Antibody mutations at an exposed strand of 3-hydroxyacyl-ACP dehydratase

This site on the 3-hydroxyacyl-ACP dehydratase of Corallincola poses a mixed chemical problem. An exposed strand offers backbone groups that need hydrogen-bond partners, acidic side chains lie among greasy ones, and a neighbouring helix presents aromatic rings. The binder, an antibody Fv, has to cover the nonpolar surface while replacing the water it strips from the polar groups.

Target sequence: MELPTVSDVITSEASVTLQMTIDDALPYFKGHFPNAPILPGVALLNWAEHFAKQYFILNAVFKGVDNLKFQQVVKPCSLLNLSLSYNQEKQSVQFEYTSPEHKHASGRILFTS

Starting binder: VH: QVQLVQSGAEVKKPGSSVKVSCKASGGTIRGYLISWVRQAPGQGLEWMGWILVIHGTTNYAQKFQGRVIITADESSNTAYMELNSLKSEDTAVYYCAKNDGKKPGDEIRITPGYIDIWGQGTMVTVSS VL: DIVLTQTPLSLPVSLGDQASISCRSSQSLLYRNLGNVLHWYLQKPGQSPKLLIYKASNRASGVPDRFSGSGSGTDFTLKISRVEAEDLGVYFCSQSTLYRPMTFGAGTKLELK

Structure prediction before any mutation:
């Protein structure tokens, strides 16, 4: 899995925000789509799961995702914030991708310990 | 202001383990990103991994994955690096190092980049 | 991994000379919202490395103005306008983002002729 460039991390005990750049050289743009490159929604979900595990639930196993929404598409060279909010009682992480002008994706990732 | 003080030199046999400590003073380790970097005699610097203490999150260099364990204990304000299955080529000075970071209230902001504070180094010698 | 190539590896000088050290990166270190993520350290004999220059051109606190950094993208230079005895040692360039390995140049030893 190829990760985006992370410029800053803003974090507290139960939350993290990753400021990131979506490089046009990322392999996820190949063939998706000719003349209109957009980032696949599965890449956004895979990154959110990766960082959720890394920051909050290191040994947890992915169980599922609910409330998954994809809204404004992410184009090459976009600047994005990924916000993660951990609910320890439910073993879940809420994620949201935003830019200054748009909301791009959100969902809640469920884990088992 | 902030200082990192490491544990003393160690002599180890091949196949054993070493655990180096890194105690912070002049600040609370909870807000730090702590990197471990080693330097073999007469050679350059080699990054081993980091820990973001507030979460206990680690990231290891691929070369050391499976052999290195980086931890922190907030109550003693101390970070640790443990290297297992030692070989003679692990003979080096081991540094802990703090990346620059800011702690407004309960939030910590880490910008990728430079190390602002280095520990004094710990010599680990691995010989048969 | 990003490879940093320093030249020269050894730089003999007389006190008062101007010195110039090059660092070349295997890929661009210019990031849209970070600038150039290239840093310089000095390691004096028997000591830990100490930060000199961060983000290509910014002097760390307490660093004399005879040190200057320049460059962008893949090519960076550290200059010392008038070498003093306290400047002798090994100079390393370094790059780091949180989710890529931190890497260092091999070092340039600044030493008396």
């Amino acid at each position: 899995m190829e990760l985006p460039t992370v410029s800053d991390v803003i974090t507290s005990e139960a939350s993290v925000t990753l400021q990131m750049t979506i490089d046009d050289a990322l392999p996820y743009f190949k063939g998706h789509f000719p003349n209109a490159p957009i980032l696949p929604g599965v890449a956004l979900l895979n990154w959110a799961e990766h960082f959720a595990k890394q920051y909050f639930i290191l040994n947890a196993v992915f169980k599922g995702v609910d409330n998954l929404k994809f809204q404004q598409v992410v184009k090459p060279c976009s600047l994005l914030n990924l916000s993660l909010s951990y609910n320890q009682e439910k073993q879940s992480v809420q994620f949201e991708y935003t830019s200054p002008e748009h909301k791009h994706a959100s969902g809640r990732i469920l884990f088992t310990s | 202001q902030v200082q990192l003080v490491q544990s003393g030199a160690e002599v180890k046999k091949p196949g054993s383990s070493v655990k180096v400590s890194c105690k912070a003073s002049g600040g609370t380790i909870r807000g730090y990103l702590i990197s471990w970097v080693r330097q073999a005699p007469g050679q350059g610097l080699e990054w081993m991994g980091w820990i973001l203490v507030i979460h206990g999150t680690t990231n290891y260099a691929q070369k050391f994955q499976g052999r290195v364990i980086i931890t922190a204990d907030e109550s003693s304000n101390t970070a640790y690096m443990e290297l297992n299955s030692l070989k003679s080529e692990d003979t080096a000075v081991y540094y802990c190092a703090k990346n620059d970071g800011k702690k407004p209230g309960d939030e910590i902001r880490i910008t990728p980049g430079y190390i602002d504070i280095w520990g004094q180094g710990t010599m680990v010698t691995v010989s048969s | 991994d990003i490879v940093l190539t320093q030249t020269p590896l050894s730089l003999p000088v007389s006190l008062g000379d101007q010195a110039s050290i090059s660092c070349r990166s295997s890929q661009s270190l210019l990031y849209r919202n970070l600038g150039n993520v290239l840093h310089w350290y000095l390691q004096k004999p028997g000591q830990s490395p100490k930060l000199l220059i961060y983000k290509a051109s910014n002097r760390a606190s307490g660093v004399p103005d005879r040190f200057s950094g320049s460059g962008s993208g893949t090519d960076f230079t550290l200059k010392i306008s008038r070498v003093e005895a306290e400047d002798l040692g090994v100079y390393f360039c370094s790059q780091s983002t949180l989710y890529r390995p931190m890497t260092f140049g091999a070092g340039t030893k600044l030493e008396l002729k």

Every structure and change in binding here comes from computation, not measurement. Binder residues carry H: or L: for the heavy or light chain and are numbered sequentially along each; target residues have no prefix. Each design is made from and compared with the reference, the best binder so far.

1. Could H:L52G with L:L98M give the binder a tighter hold on the target? H:L52 in CDR-H2 rests against Y55, and L:L98 in CDR-L3 against V9. Result: No, a far looser hold is predicted. The variant has no reliable docked structure. Glycine removes a nonpolar side chain and adds flexibility, a plausible cost, but the methionine may share the blame.

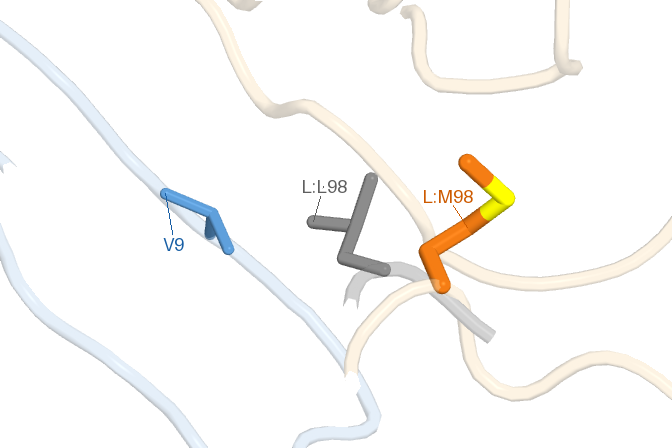
L:L98M beside target V9, with the old side chain in gray, the new one in orange and the target in blue. In every panel, a dashed line is a polar contact in that particular model; the text follows the consensus of the predictions, so the two can differ.

2. What do H:R30L and H:H55D do to binding? H:R30 in CDR-H1 forms a salt bridge with E13. H:H55 in CDR-H2 hydrogen-bonds to T11 and the S12 backbone, and lies against T11, E13 and Y55. Result: They severely impair predicted binding. The binder's placement becomes uncertain, but removing a positive charge and adding a negative one near E13 probably turns attraction into repulsion.

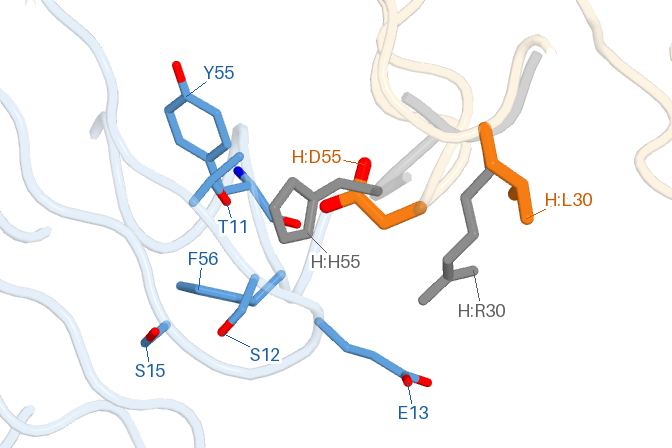
H:H55D and H:R30L, laid onto the earlier design's pose, with target T11, S12, E13 and Y55.

3. Is H:I108L an upgrade? H:I108 in CDR-H3 pairs its backbone with that of T11. Result: No, a large predicted downgrade. No dependable pose emerges, and the old contact does not explain the loss, since leucine has the same backbone groups. Isoleucine, which branches close to the backbone, may better support the extended shape needed for strand pairing.

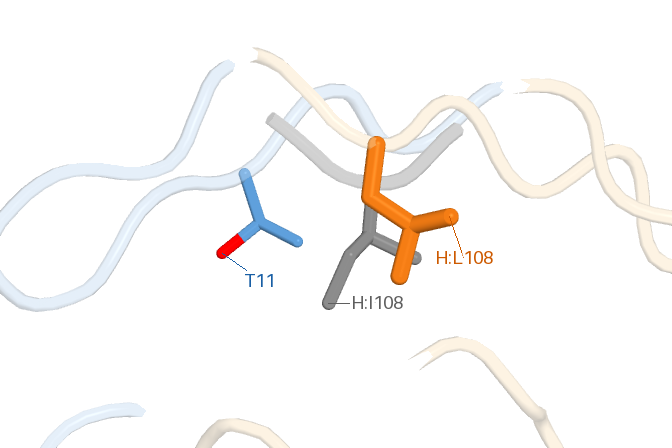
H:I108L beside target T11.

4. Should H:P104T and L:V37I go into the affinity-maturation round? Neither H:P104 in CDR-H3 nor L:V37 in CDR-L1 consistently touches the target. Result: Yes; they seem to boost modelled binding, and this design becomes the reference. The new residues make no lasting contact either, although H:R109 now also packs against D8. An indirect effect on loop shape is plausible, from either mutation or both.

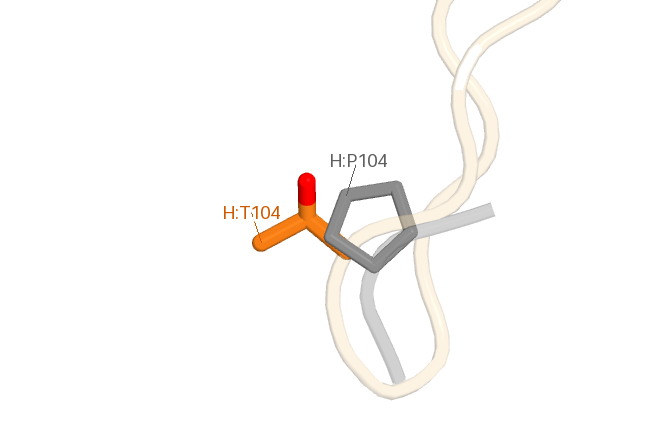
H:P104T, with no target residue near enough to draw.

5. Is H:E107D something I'd regret ordering, binding-wise? H:E107 in CDR-H3 leans on I10. Result: Probably; computed binding gets worse. Aspartate still touches I10, while L:R32 shifts its packing from L79 to C77. These contacts offer no clear cause, though the shorter side chain may bring its charge uncomfortably close to the nonpolar I10.

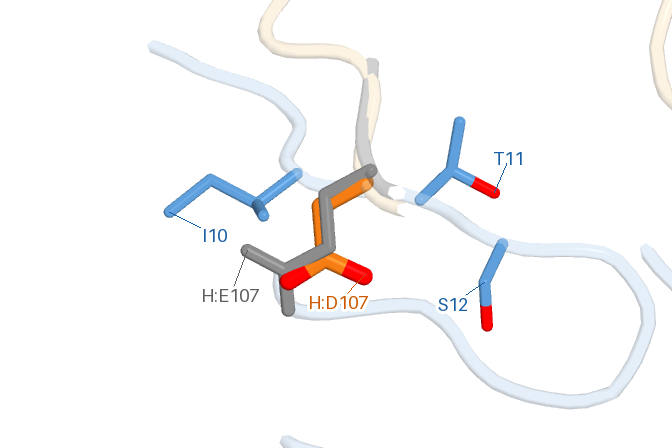
H:E107D with target I10, T11 and S12.

6. Is binding diminished in the variant with H:R30H and H:N59L? H:R30 pairs its charge with E13, while H:N59 in CDR-H2 only grazes Q54. Result: Yes, predicted binding is diminished. H:H30 makes a hydrogen bond to E13 in place of the salt bridge, H:L59 finds no regular partner, and L:R32 leaves L79. Histidine is mostly neutral, so weaker attraction to E13 is a likely contributor.

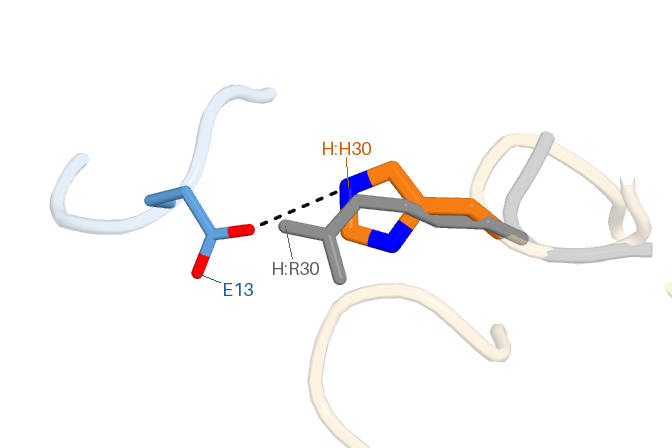
H:R30H beside target E13.

7. Could H:H55N with L:Y99F tighten the binder's hold? In the reference, H:H55 sits among T11, E13, Y55 and F56, hydrogen-bonding to T11 and the backbones of S12 and Y55. L:Y99 in CDR-L3 contacts V6, F51, Q54 and Y55, with a hydrogen bond to Y55. Result: No, the modelled hold is much looser. No trustworthy complex is found. Asparagine gives up a ring and phenylalanine a hydroxyl, and either loss could matter where packing and hydrogen bonding go together.

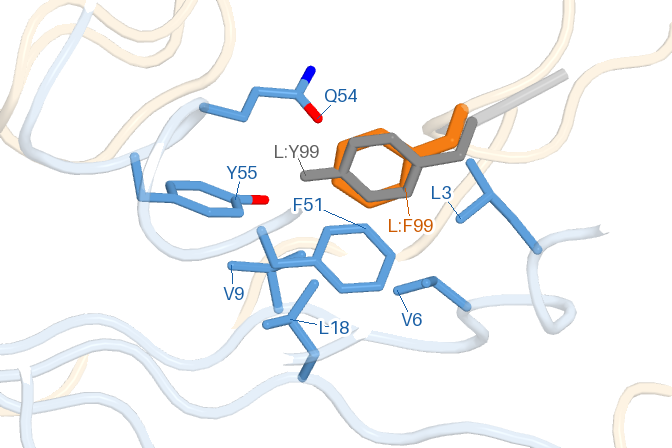
L:Y99F among target residues including V6, F51, Q54 and Y55.

8. What does H:H55M alone do to binding? It replaces the same histidine, which bridges T11 and S12 on the strand and Y55 and F56 on the helix. Result: It greatly impairs predicted binding. The new contacts cannot be read reliably, but this time the loss belongs to one position. Nonpolar bulk appears insufficient here, perhaps because methionine lacks both the flat ring and its hydrogen-bonding nitrogens.

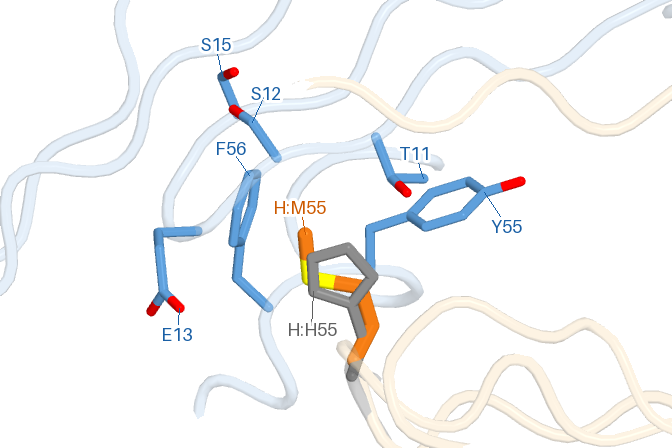
H:H55M with target T11, S12, E13, S15, Y55 and F56.

9. Is H:I110P with L:L34S an upgrade? H:I110 in CDR-H3 shares a backbone hydrogen bond with V9, and L:L34 in CDR-L1 touches S7. Result: No, a steep downgrade in computed binding. The binder cannot be placed with confidence. Proline has no backbone NH and fits poorly into strands, so disrupted pairing is the natural suspect, although the serine is not tested separately.

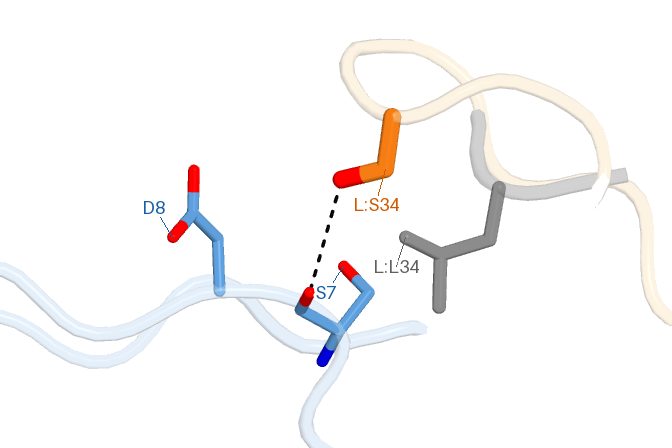
L:L34S beside target S7 and D8.

10. Do H:T57P and L:K55R belong in the affinity-maturation round? H:T57 in CDR-H2 touches Q54 and hydrogen-bonds to its backbone; L:K55 in CDR-L2 has no stable target contact. Result: Yes; they seem to boost predicted binding, and both enter the reference. H:P57 lies against Q54 and Y55, and L:R55 forms a salt bridge with D8. H:L52 and H:I54 gain contact with T11, and L:L98 with V6. The added packing and charge pairing apparently outweigh the losses, which include the hydrogen bond from H:H55 to T11 and the links from L:R32 to the C77 backbone and L79.

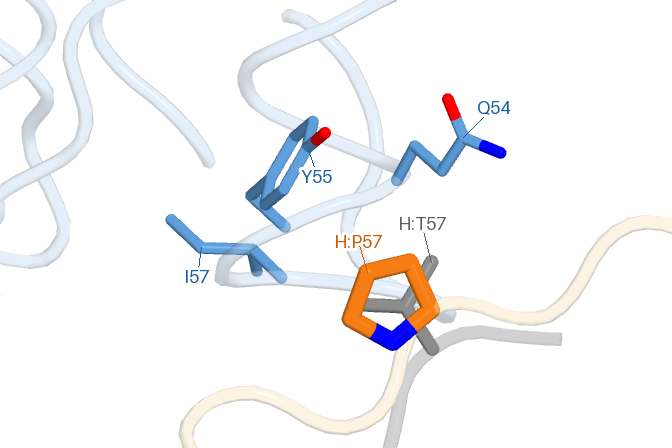
H:T57P with target Q54, Y55 and I57.

11. Would I regret ordering H:R30F with H:I54G? H:R30 makes the salt bridge to E13, and H:I54 in CDR-H2 covers T11, S12 and E13. Result: Probably; modelled binding gets far worse. Neither replacement keeps hold of the target. H:H55 moves from Y55 and F56 toward T11, and L:Y99 loses its packing with Q54, though L:R32 regains its bond to C77. Losing the grip around E13 may unsettle the helix contacts too.

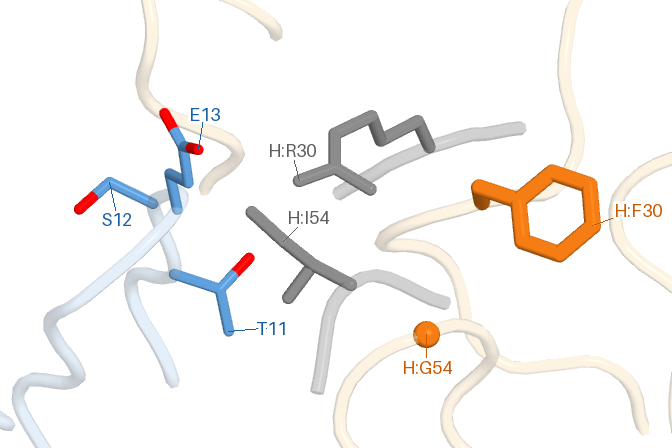
H:I54G and H:R30F with target T11, S12 and E13.

12. Is binding diminished when H:T104P and L:R55K restore two starting residues? H:T104 has no persistent target contact, whereas L:R55 pairs with D8. Result: Yes, predicted binding is sharply diminished. Neither restored residue engages the target. Packing of H:R109 against D8 and H:L52 against T11 disappears, although hydrogen bonds to T11 and C77 return. Arginine's longer, forked side chain may reach D8 where lysine does not, but the proline could also contribute.

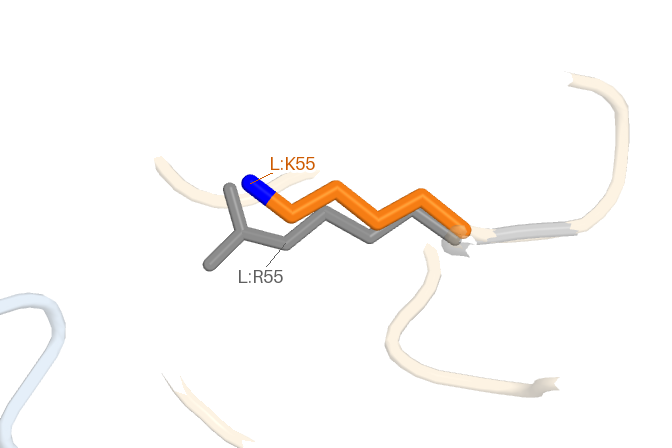
L:R55K, with the old binder laid onto the new pose and no target residue near enough to draw.

13. Could H:L52F with L:Y31F give a tighter hold? H:L52 touches T11 and Y55, and L:Y31 in CDR-L1 touches T5 and T21. Result: No, a far looser hold is expected. H:F52 keeps its neighbours and adds V9, while L:F31 retains only T5. The contacts hardly explain so large a drop. Crowding by the ring of H:F52 and loss of the tyrosine hydroxyl are both possible causes.

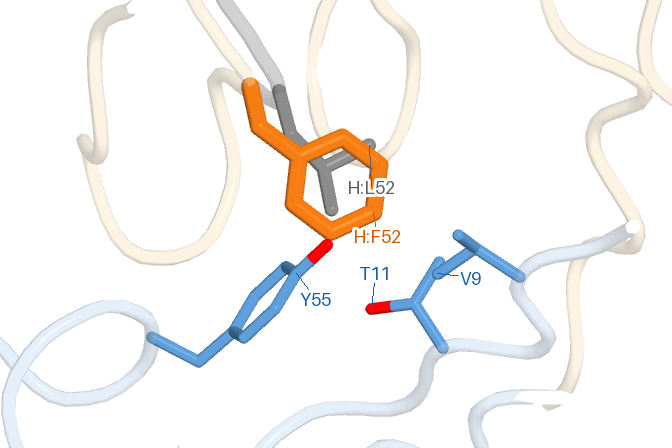
H:L52F with target V9, T11 and Y55.

14. How do L:R32S and L:N33G affect binding? In the reference, these CDR-L1 neighbours rest on C77 and L79, respectively. Result: They enhance computed binding, and the design becomes the reference. L:S32 still touches C77, hydrogen-bonds to that residue's backbone, and uses its own backbone to bond with T21. L:G33 just brushes L79. A smaller side chain next to a flexible glycine may let the loop settle closer.

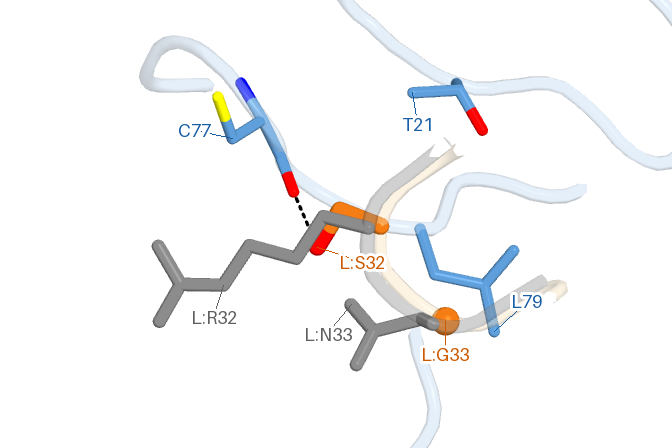
L:R32S and L:N33G with target T21, C77 and L79.

15. Is H:E107V with L:T97L an upgrade? H:E107 lies against I10, and L:T97 in CDR-L3 against T5. Result: No, a predicted downgrade. L:L97 reaches S7 as well as T5, but H:V107 only skims I10, T11 and S12. The backbone bond from H:G31 to T11 goes, as does packing of H:I110 with V9 and L:L34 with Q19. Valine, like aspartate earlier, may be too short to stand in for glutamate, though the leucine could also disturb the fit.

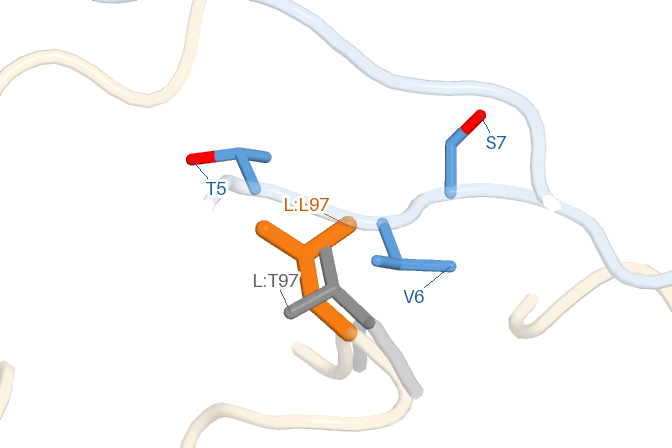
L:T97L with target T5, V6 and S7.

16. Should L:Y31W and L:L34D go into affinity maturation? L:Y31 now touches T5, while L:L34 contacts S7, Q19 and L79. Result: Optional; predicted binding seems about the same, and the reference stays. L:W31 packs against S7 and hydrogen-bonds to S7 and T21, while L:D34 disengages. L:S32 gains L79 but loses its hydrogen bonds to T21 and C77. The gains and losses plausibly cancel.

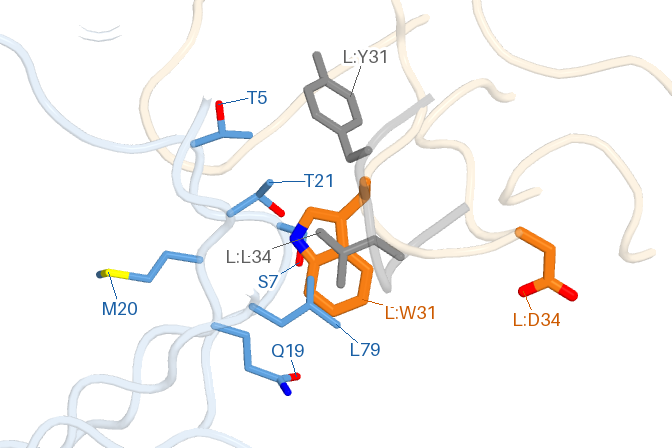
L:Y31W and L:L34D with target residues including T5, S7, Q19, T21 and L79.

17. Is L:L34V something I'd regret ordering? It shortens the same leucine that spans S7, Q19 and L79. Result: No, it improves modelled binding and joins the reference. Valine keeps only S7, and L:S32 loses its bond to the C77 backbone, so the contacts do not account for the gain. A compact, branched side chain may fit the loop with less strain.

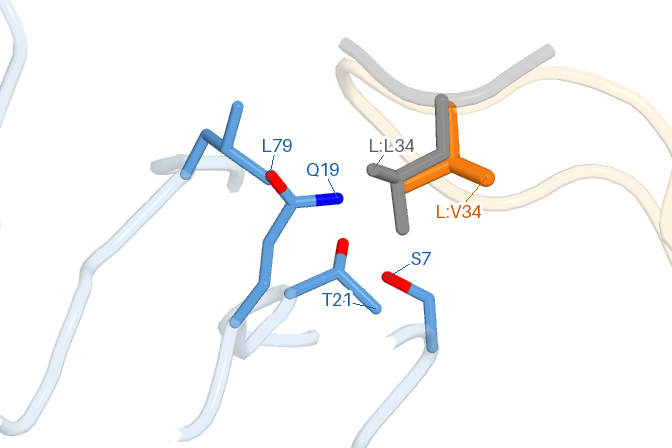
L:L34V with target S7, Q19, T21 and L79.

Design 17 is the best overall, with far better predicted binding than the start and a confidently modelled interface. It carries H:T57P, H:P104T, L:R32S, L:N33G, L:L34V, L:V37I and L:K55R.

Final binder: VH: QVQLVQSGAEVKKPGSSVKVSCKASGGTIRGYLISWVRQAPGQGLEWMGWILVIHGPTNYAQKFQGRVIITADESSNTAYMELNSLKSEDTAVYYCAKNDGKKTGDEIRITPGYIDIWGQGTMVTVSS VL: DIVLTQTPLSLPVSLGDQASISCRSSQSLLYSGVGNILHWYLQKPGQSPKLLIYRASNRASGVPDRFSGSGSGTDFTLKISRVEAEDLGVYFCSQSTLYRPMTFGAGTKLELK

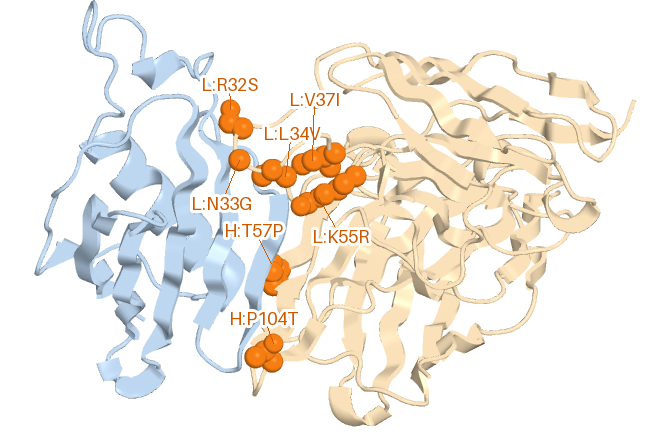
The whole final complex, with the target in pale blue, the binder in pale orange and side chains that differ from the start as orange spheres.

What does this target want from a binder? The predictions favor a CDR-H3 that pairs with the exposed strand, through the backbones of H:I108 and H:I110 at T11 and V9, with H:E107 lying against I10. They favor arginines at the acidic residues: H:R30 at E13, and H:R109 and L:R55 at D8. Between strand and helix they favor rings that can also hydrogen-bond, H:H55 and L:Y99, supported by moderate nonpolar side chains at H:L52, H:I54, H:P57 and L:L98. In CDR-L1 they favor the small L:S32, L:G33 and L:V34.

The clearest things to avoid, each predicted to weaken binding on its own, are H:I108L, H:H55M and, less severely, H:E107D. Paired mutations also argue, less directly, against proline in the paired strand, giving up H:R30 or L:R55, glycine in place of H:L52 or H:I54, and a bulky ring in place of H:L52. At this site, neither a conservative substitution nor an extra contact guarantees that predicted binding will hold up.